# Mutating a Minibinder Against a Mesonia DUF4168 Protein

The target is a DUF4168 domain-containing protein from Mesonia.

Target sequence: MKNFVLALTLLFSAVTFAQTEVSDADLNKFANAYKAVQMENQEVQQEMIDMIKKEGLEINRFQSIQQASVNPEQKVEATEVEMKSYKTAVSKIEKMQPQLQKEMSQIIQENGLTLDRYQEIGAALQSDQALQQKLQTMMMKEQTKG

Starting binder sequence: MSELEMFIKILKQQLKISRMLFEMMLKQREKEEEEAEEFIERMAEQLRLAAMFLEIFERAYLREQEEEEEEEEEEEQ

Predicted structure:
Amino acid sequence: MKNFVLALTLLFSAVTFAQTEVSDADLNKFANAYKAVQMENQEVQQEMIDMIKKEGLEINRFQSIQQASVNPEQKVEATEVEMKSYKTAVSKIEKMQPQLQKEMSQIIQENGLTLDRYQEIGAALQSDQALQQKLQTMMMKEQTKG
Amino acid sequence: MSELEMFIKILKQQLKISRMLFEMMLKQREKEEEEAEEFIERMAEQLRLAAMFLEIFERAYLREQEEEEEEEEEEEQ
């Protein structure tokens, strides 16, 4: 009986101990870093789409081939030429990774966050609705592009 | 944690946060206006493409992990 009450207290303390505190200042840095990373990612996404087209595949076709390559329940009838174009495009996309990693790290750090802190704030957002709404408000107030 | 692991982890978070913000935006617009259907469809497509490119990077990471484990096993033999 006595030890049961003590163990229950420790369980609550352990759960509370795992939570991450995010100040308004930290969340503002996160919002700025997130926006800058999203802008870079959109530019890179368009570059990837353009490269896929240069290899001879429309983006919807590329998506269908990709889905079939990762999900055995998905079927696609791709020609040998299309499969060669797909594999070449995938290889070129994979080779972009080191530069994208560097750029993302630089953007986050330029906005005043370490990579670890950026990741911590992002993780906290997934389970904290009040924090999510606060971020949404920050993003909506500064939205200027349509 | 390696730099590559952190890169993949942050990209996964970026996508999850983007999906969360998009869903909250959809709920807000359902209450106020219906004129943004084209914008909503464009954002949904961007999220779908981001998920596809993320999967390409993640599979490359997993292949690199398997190659490193095989090299370590061969060196230990």

All structures and outcomes here are computed, with no laboratory measurement behind them.

## 1. p.Gln14Leu, p.Leu21Asp, p.Leu49Tyr

The starting binder, our first template, cannot be placed reliably on the target, so Gln14 and Leu21 in its first helix and Leu49 in its second have no known partners. With these mutations, predicted engagement stays about the same. The mutant also lacks a dependable pose, leaving no contacts to interpret, and the template stands.

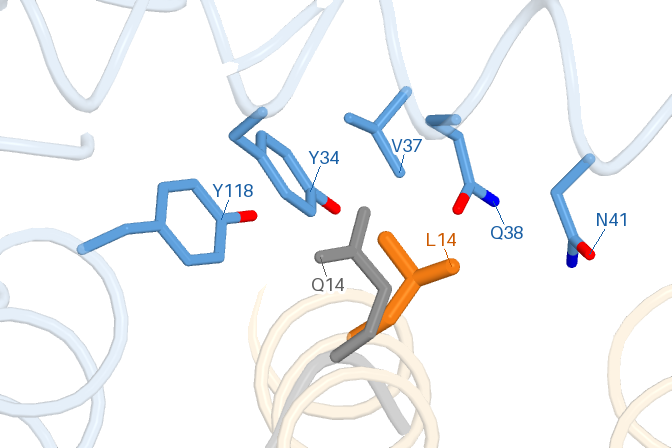
Close-up of p.Gln14Leu with target Tyr34, Val37, Gln38 and Tyr118, showing the old side chain in gray, the new in orange and target residues in blue. In every panel, a dashed line is a polar contact in that particular model; only those that persist from model to model count as bonds in the text.

## 2. p.Gln13Thr

Binder Gln13, in helix 1, likewise has no assignable contacts. Carrying threonine, the modelled complex appears more stable, and this mutant becomes the template. Thr13 packs against target Phe30 and Tyr118 and hydrogen-bonds to Gln119. Its compact side chain probably suits the site by offering both a methyl group for the rings and a hydroxyl for the amide.

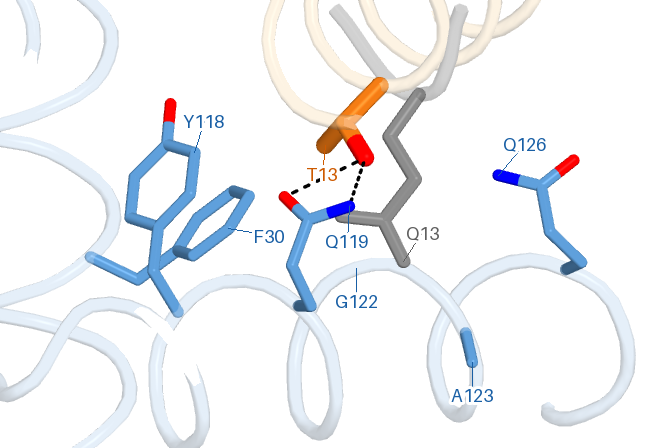
Position 13 in p.Gln13Thr, with target Phe30, Tyr118 and Gln119.

## 3. p.Phe7Tyr, p.Met24Leu, p.Met52Ile

In helix 1, Phe7 lies against target Gln97, Leu100, Gln101 and Met104, and Met24 against Gln132, Gln133 and Gln136. In helix 2, Met52 meets target Phe62, Gln63 and Gln66. Predicted binding is essentially unchanged, so the template stays. Tyr7 keeps the same partners, Leu24 loses target Gln133, and Ile52 adds target Ile59 while holding Gln66 through a backbone hydrogen bond. These conservative swaps seem to fill much the same space.

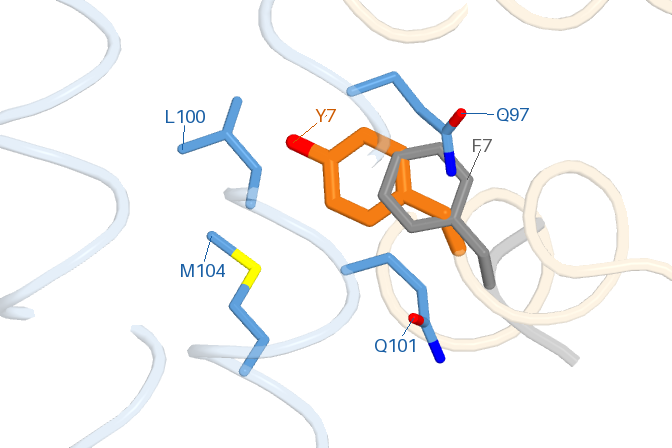
The p.Phe7Tyr site, with target Gln97, Leu100, Gln101 and Met104.

## 4. p.Glu3Ser

Near the binder's N-terminus, Glu3 hydrogen-bonds to target Gln101 through both backbone and side chain. Predicted affinity is flat, and the mutation is not kept. Ser3 makes the same bonds, suggesting that they need neither glutamate's length nor its charge.

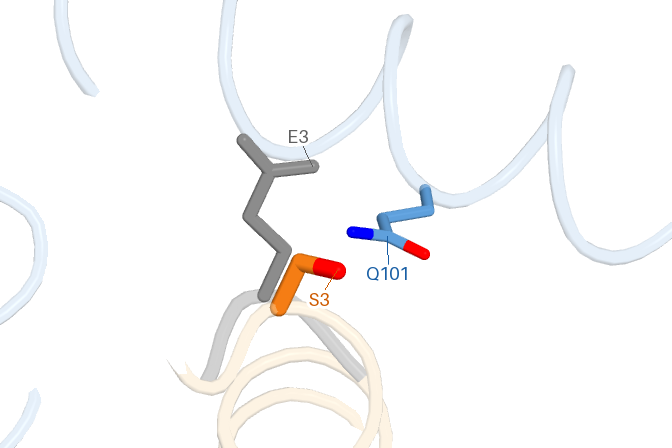
The p.Glu3Ser mutation beside target Gln101.

## 5. p.Leu4Ile, p.Leu49Ile, p.Arg63Lys

Binder Leu4 rests on target Gln97 and Leu49 on target Gln63, while Arg63, in helix 2, forms a salt bridge with target Glu94. The model indicates roughly unaltered binding, and the template remains. Ile4 only grazes the target, Lys63 finds no steady partner, and binder Ile49 settles against target Gln45, Ile49 and Ile59. Either the salt bridge contributes little or the new packing offsets its loss.

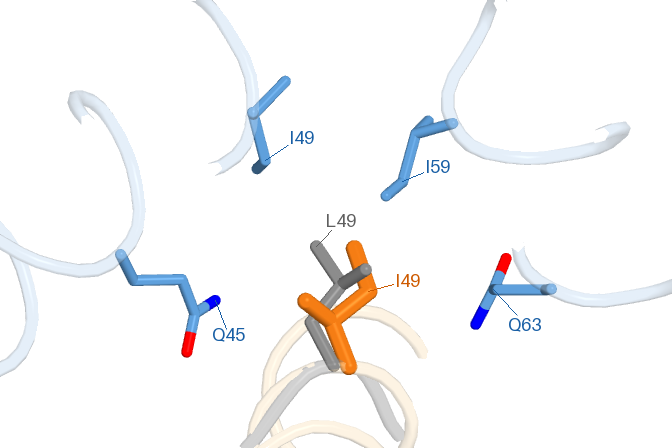
Close-up of p.Leu49Ile with target Gln45, Ile49, Ile59 and Gln63.

## 6. p.Ala36Thr, p.Ala50Asp, p.Glu55Arg

Ala36, in the binder's loop, has no stable target contact. In helix 2, Ala50 brushes target Gln45 and Glu55 lies on target Val70. With these mutations, engagement is predicted to be enhanced, and all three enter the template. Asp50 hydrogen-bonds to target Asn41 and Gln45, Arg55 lies along target Gln66, and Thr36 remains free. A carboxylate accepting bonds from amides is a plausible source of the gain, though its effect is not isolated.

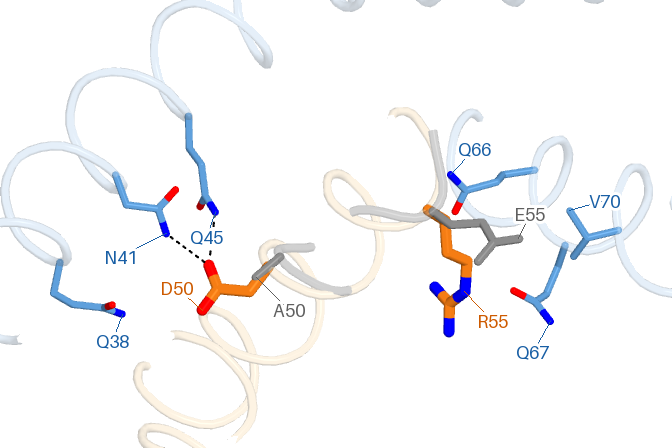
The p.Glu55Arg and p.Ala50Asp sites, with target Asn41, Gln45, Gln66 and Val70.

## 7. p.Glu3Asp, p.Phe7Glu, p.Leu21Gln

Binder Glu3 now makes a backbone hydrogen bond to target Gln97. Phe7 covers the target patch around Leu100 and Met104, and Leu21 touches target Tyr34 and Gln136. The modelled complex appears far less stable, and the mutant is dropped. No reliable pose survives. Placing a charge against a partly nonpolar patch, while also removing a leucine from the interface, may be more than helix 1 can tolerate.

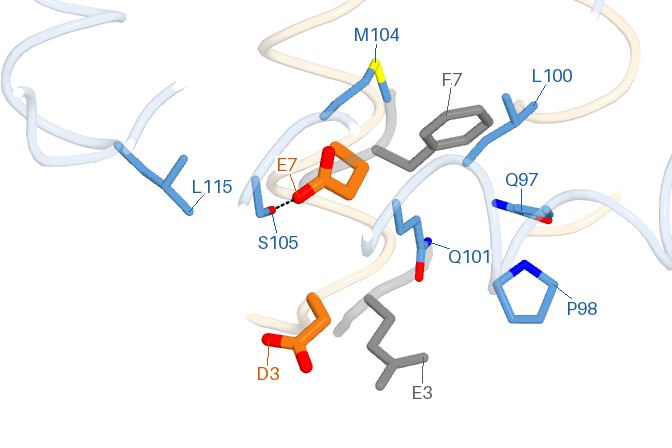
The p.Phe7Glu and p.Glu3Asp sites, with target Gln97, Leu100, Gln101 and Met104.

## 8. p.Met6Ser, p.Phe7Trp, p.Met52Leu

Binder Met6 packs against target Leu115, next to Phe7 on its Leu100 and Met104 patch. Met52 contacts target Phe62, Gln63 and Gln66. Predicted binding deteriorates, so the template holds. Trp7 retains the old partners and Leu52 adds target Ile59, but Ser6 leaves target Leu115 to hydrogen-bond with Gln101. Binder Leu11 also loses target Met104. Lost nonpolar packing or crowding by the larger ring could be responsible.

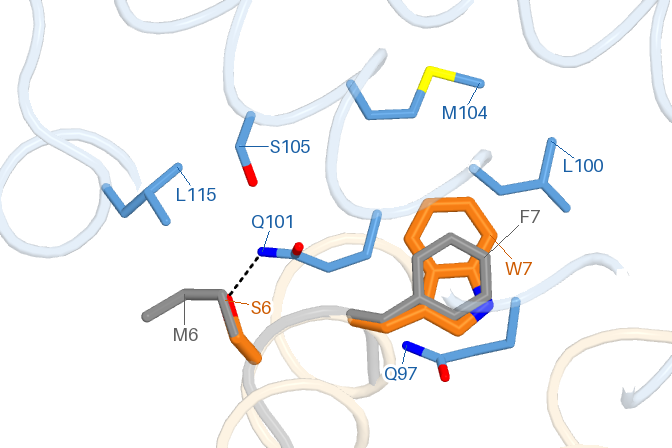
Close-up of p.Phe7Trp and p.Met6Ser with target Leu100, Gln101, Met104 and Leu115.

## 9. p.Glu3Asp, p.Phe7Met, p.Arg59Lys

Binder Glu3 bonds to target Gln97, Phe7 occupies its usual patch, and Arg59, in helix 2, lies across target Val70. Predicted affinity goes down, and none of the mutations is retained. Asp3 trades its bond for packing on target Gln101, Met7 keeps the same neighbours, and Lys59 hydrogen-bonds to target Ser69. Binder Asp50 loses target Asn41, but other contacts appear, so the cause is unclear.

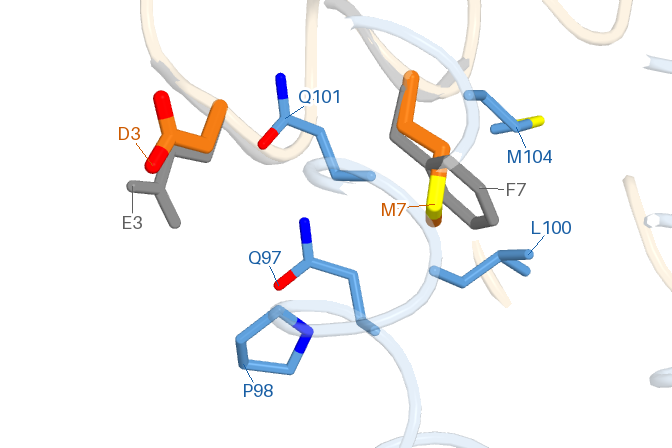
The p.Phe7Met and p.Glu3Asp sites, with target Gln97, Leu100, Gln101 and Met104.

## 10. p.Leu21His, p.Gln28Met, p.Ile56Glu

In helix 1, Leu21 meets target Tyr34 and Gln136, and Gln28 skims Gln136. In helix 2, Ile56 sits against target Phe62 and Ile93. The prediction is impaired binding, and the template is unchanged. His21 gives up target Tyr34 but bonds to Gln136, and Met28 reaches target Met140. Glu56 hydrogen-bonds to target Gln66 and Tyr86, yet abandons its hydrophobic partners and approaches target Glu94. Charge repulsion and lost packing probably outweigh the new bonds.

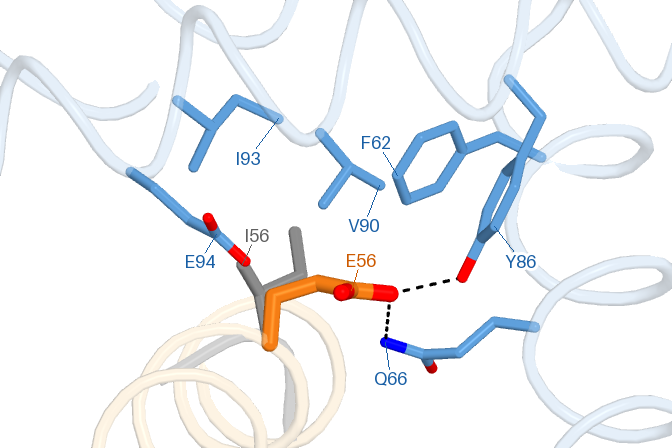
Position 56 in p.Ile56Glu, with target Phe62, Gln66, Tyr86, Ile93 and Glu94.

## 11. p.Phe7Tyr, p.Gln14Asn, p.Lys16Ala

Along helix 1, Phe7 lies on the target's Leu100 and Met104 patch, and Lys16 on target Gln126. Gln14 packs against target Tyr34 and Val37 and hydrogen-bonds to Gln38 and Tyr118. With these mutations, predicted engagement strengthens, giving a new template. Tyr7 and Asn14 keep their predecessors' partners, while Ala16 scarcely reaches target Gln126. Shorter side chains may let the helix seat more closely, but the contacts give no clear explanation.

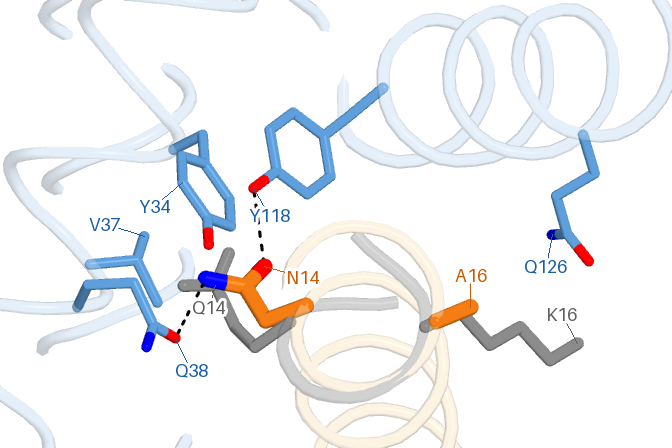
Close-up of p.Gln14Asn and p.Lys16Ala with target Tyr34, Gln38, Tyr118 and Gln126.

## 12. p.Lys9Phe, p.Ala16Val, p.Phe53Tyr

In helix 1, Lys9 makes a backbone hydrogen bond to target Gln119, and Ala16 grazes target Gln126. Phe53, in helix 2, nestles among target Gln45, Met48, Ile49 and Ile52. The modelled complex appears less stable, and the mutant is set aside. Phe9 and Val16 pack on their respective glutamines, but Tyr53 retains only target Met48, and both binder positions 9 and 13 lose their bonds to target Gln119. The added hydroxyl may fit poorly in the largely hydrophobic pocket, though bulk at position 9 could also contribute.

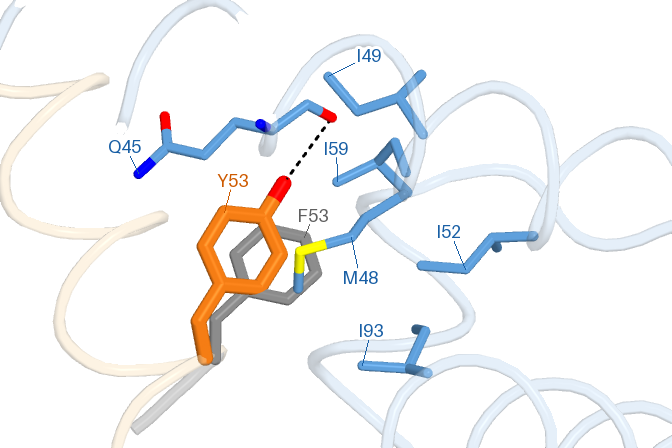
The p.Phe53Tyr site, with target Gln45, Met48, Ile49 and Ile52.

## 13. p.Lys9Ala, p.Ile10Leu, p.Glu32Gly

Binder Lys9 has its backbone bond to target Gln119, and neighbouring Ile10 contacts target Met104 and Ile108. Glu32, in the loop, has no steady partner. Predicted binding improves greatly, and this mutant becomes the template. Ala9 preserves the backbone bond and Gly32 stays off the target. Leu10 keeps target Met104 and exchanges Ile108 for Tyr118 and Gln119, while binder Asn14 loses target Val37 and Gln38. Leucine's shape and stronger helix preference may help, as may the flexible loop glycine, but their shares cannot be separated.

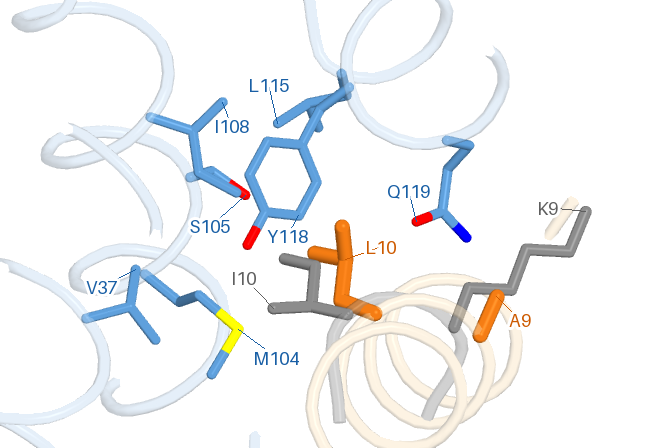
Close-up of p.Ile10Leu and p.Lys9Ala with target Met104, Ile108, Tyr118 and Gln119.

## 14. p.Glu3Pro, p.Glu23Arg, p.Met24Leu

In helix 1, Glu3 makes a backbone bond to target Gln97, Glu23 has no lasting contact, and Met24 spans target Gln132, Gln133 and Gln136. Predicted affinity stays level, and the template stands. Pro3 keeps the bond, Arg23 remains unengaged, and Leu24 again misses target Gln133. The charge reversal probably passes unnoticed because it lies outside the interface.

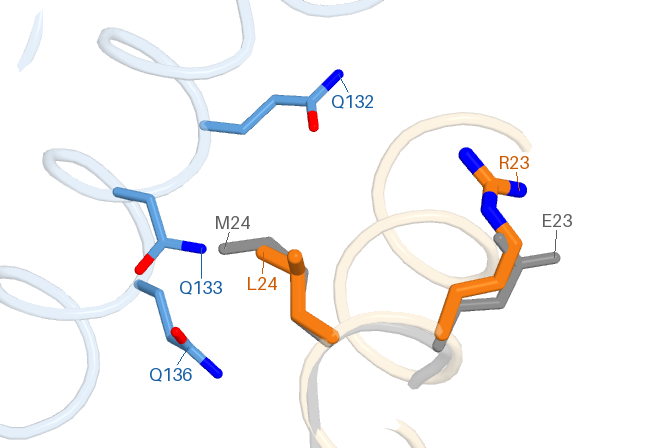
The p.Met24Leu and p.Glu23Arg sites, with target Gln132, Gln133 and Gln136.

## 15. p.Leu4Val, p.Tyr7Gln, p.Arg55Tyr

Binder Leu4 touches target Gln97, Tyr7 covers target Gln97, Leu100, Gln101 and Met104, and Arg55 lies along target Gln66. The model shows binding little altered, so these mutations are not adopted. Val4 makes only glancing contact and Gln7 keeps just target Gln101, while Tyr55 adds target Val70 and binder Leu11 regains target Met104. The new packing may compensate, so a ring at position 7 seems dispensable in this setting.

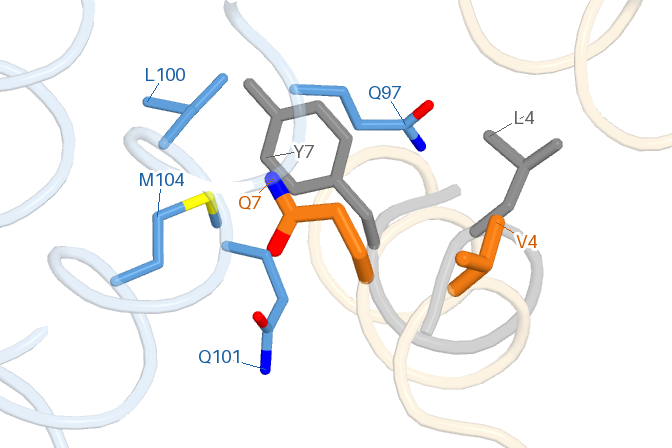
Close-up of p.Tyr7Gln and p.Leu4Val with target Gln97, Leu100, Gln101 and Met104.

## 16. p.Glu3Pro

Binder Glu3 contacts target Gln97 only through a backbone hydrogen bond. With proline alone introduced, engagement is expected to be preserved, and the template stays. The bond persists, although binder Phe53 loses target Ile93. Proline is often tolerated in a helix's first turn, where its missing amide hydrogen is not needed.

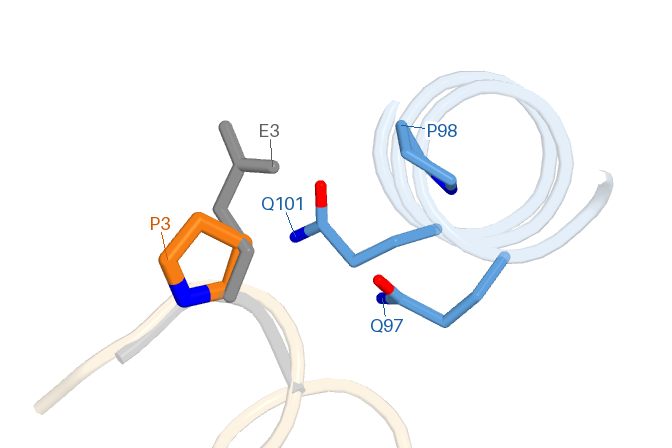
The p.Glu3Pro site, with target Gln97, Pro98 and Gln101.

## 17. p.Met24Asn, p.Arg59Asn, p.Ala60Gly

Binder Met24 lies across target Gln132, Gln133 and Gln136. In helix 2, Arg59 bonds to target Ser69 and packs on Val70, and Ala60 touches target Glu94. The modelled complex appears about as stable as the template, which is retained. Asn24 keeps only target Gln136, now with a hydrogen bond, while Asn59 and Gly60 hardly reach the target. These contacts are probably peripheral.

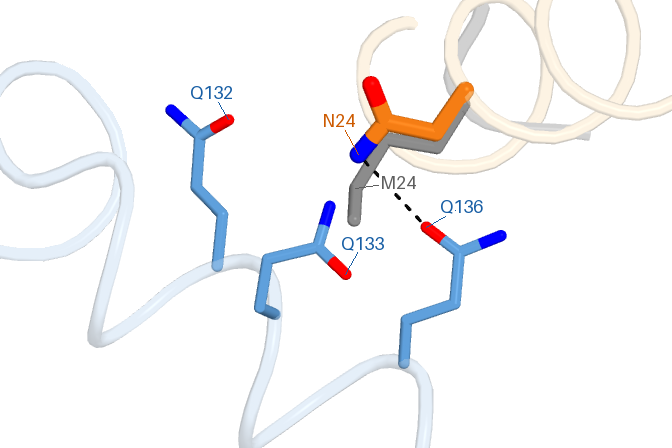
Position 24 in p.Met24Asn, with target Gln132, Gln133 and Gln136.

## What the predictions favor

The best design is mutant 13, which accumulates the mutations of mutants 2, 6, 11 and 13. It has a confidently modelled interface and is predicted to bind far better than the starting binder.

Final binder sequence: MSELEMYIALLKTNLAISRMLFEMMLKQREKGEEETEEFIERMAEQLRLDAMFLRIFERAYLREQEEEEEEEEEEEQ

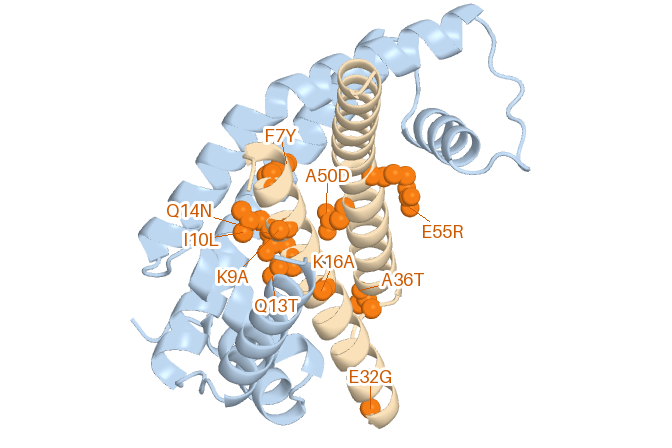
The final complex, with the target in pale blue, the binder in pale orange and side chains that differ from the start as orange spheres.

On binder helix 1, the predictions favor compact residues near target Tyr118 and Gln119. Thr13, the only isolated improvement, combines packing with a hydrogen bond, and is accompanied by Ala9, Leu10, Asn14 and Ala16. Nonpolar binder residues flank this centre: Met6 meets target Leu115, Ile17 meets target Phe30, Tyr34 and Leu125, and Leu21 meets target Tyr34. Position 7 accommodates phenylalanine, tyrosine or, in one combination, glutamine.

On helix 2, they favor hydrophobic Leu49, Met52, Phe53 and Ile56 against the surface formed by target Met48, Ile49, Ile52, Ile59, Phe62 and Ile93, with binder Asp50 bonding to target Asn41 and Gln45. Binder positions 3, 4, 24, 55, 59 and 63 appear more forgiving.

The changes to avoid, each seen only alongside other mutations, are acidic residues at binder positions 7 and 56, tyrosine at 53, and polar replacements for Met6 or Leu21. New hydrogen bonds do not appear to repay lost hydrophobic packing at positions 6, 21 and 56.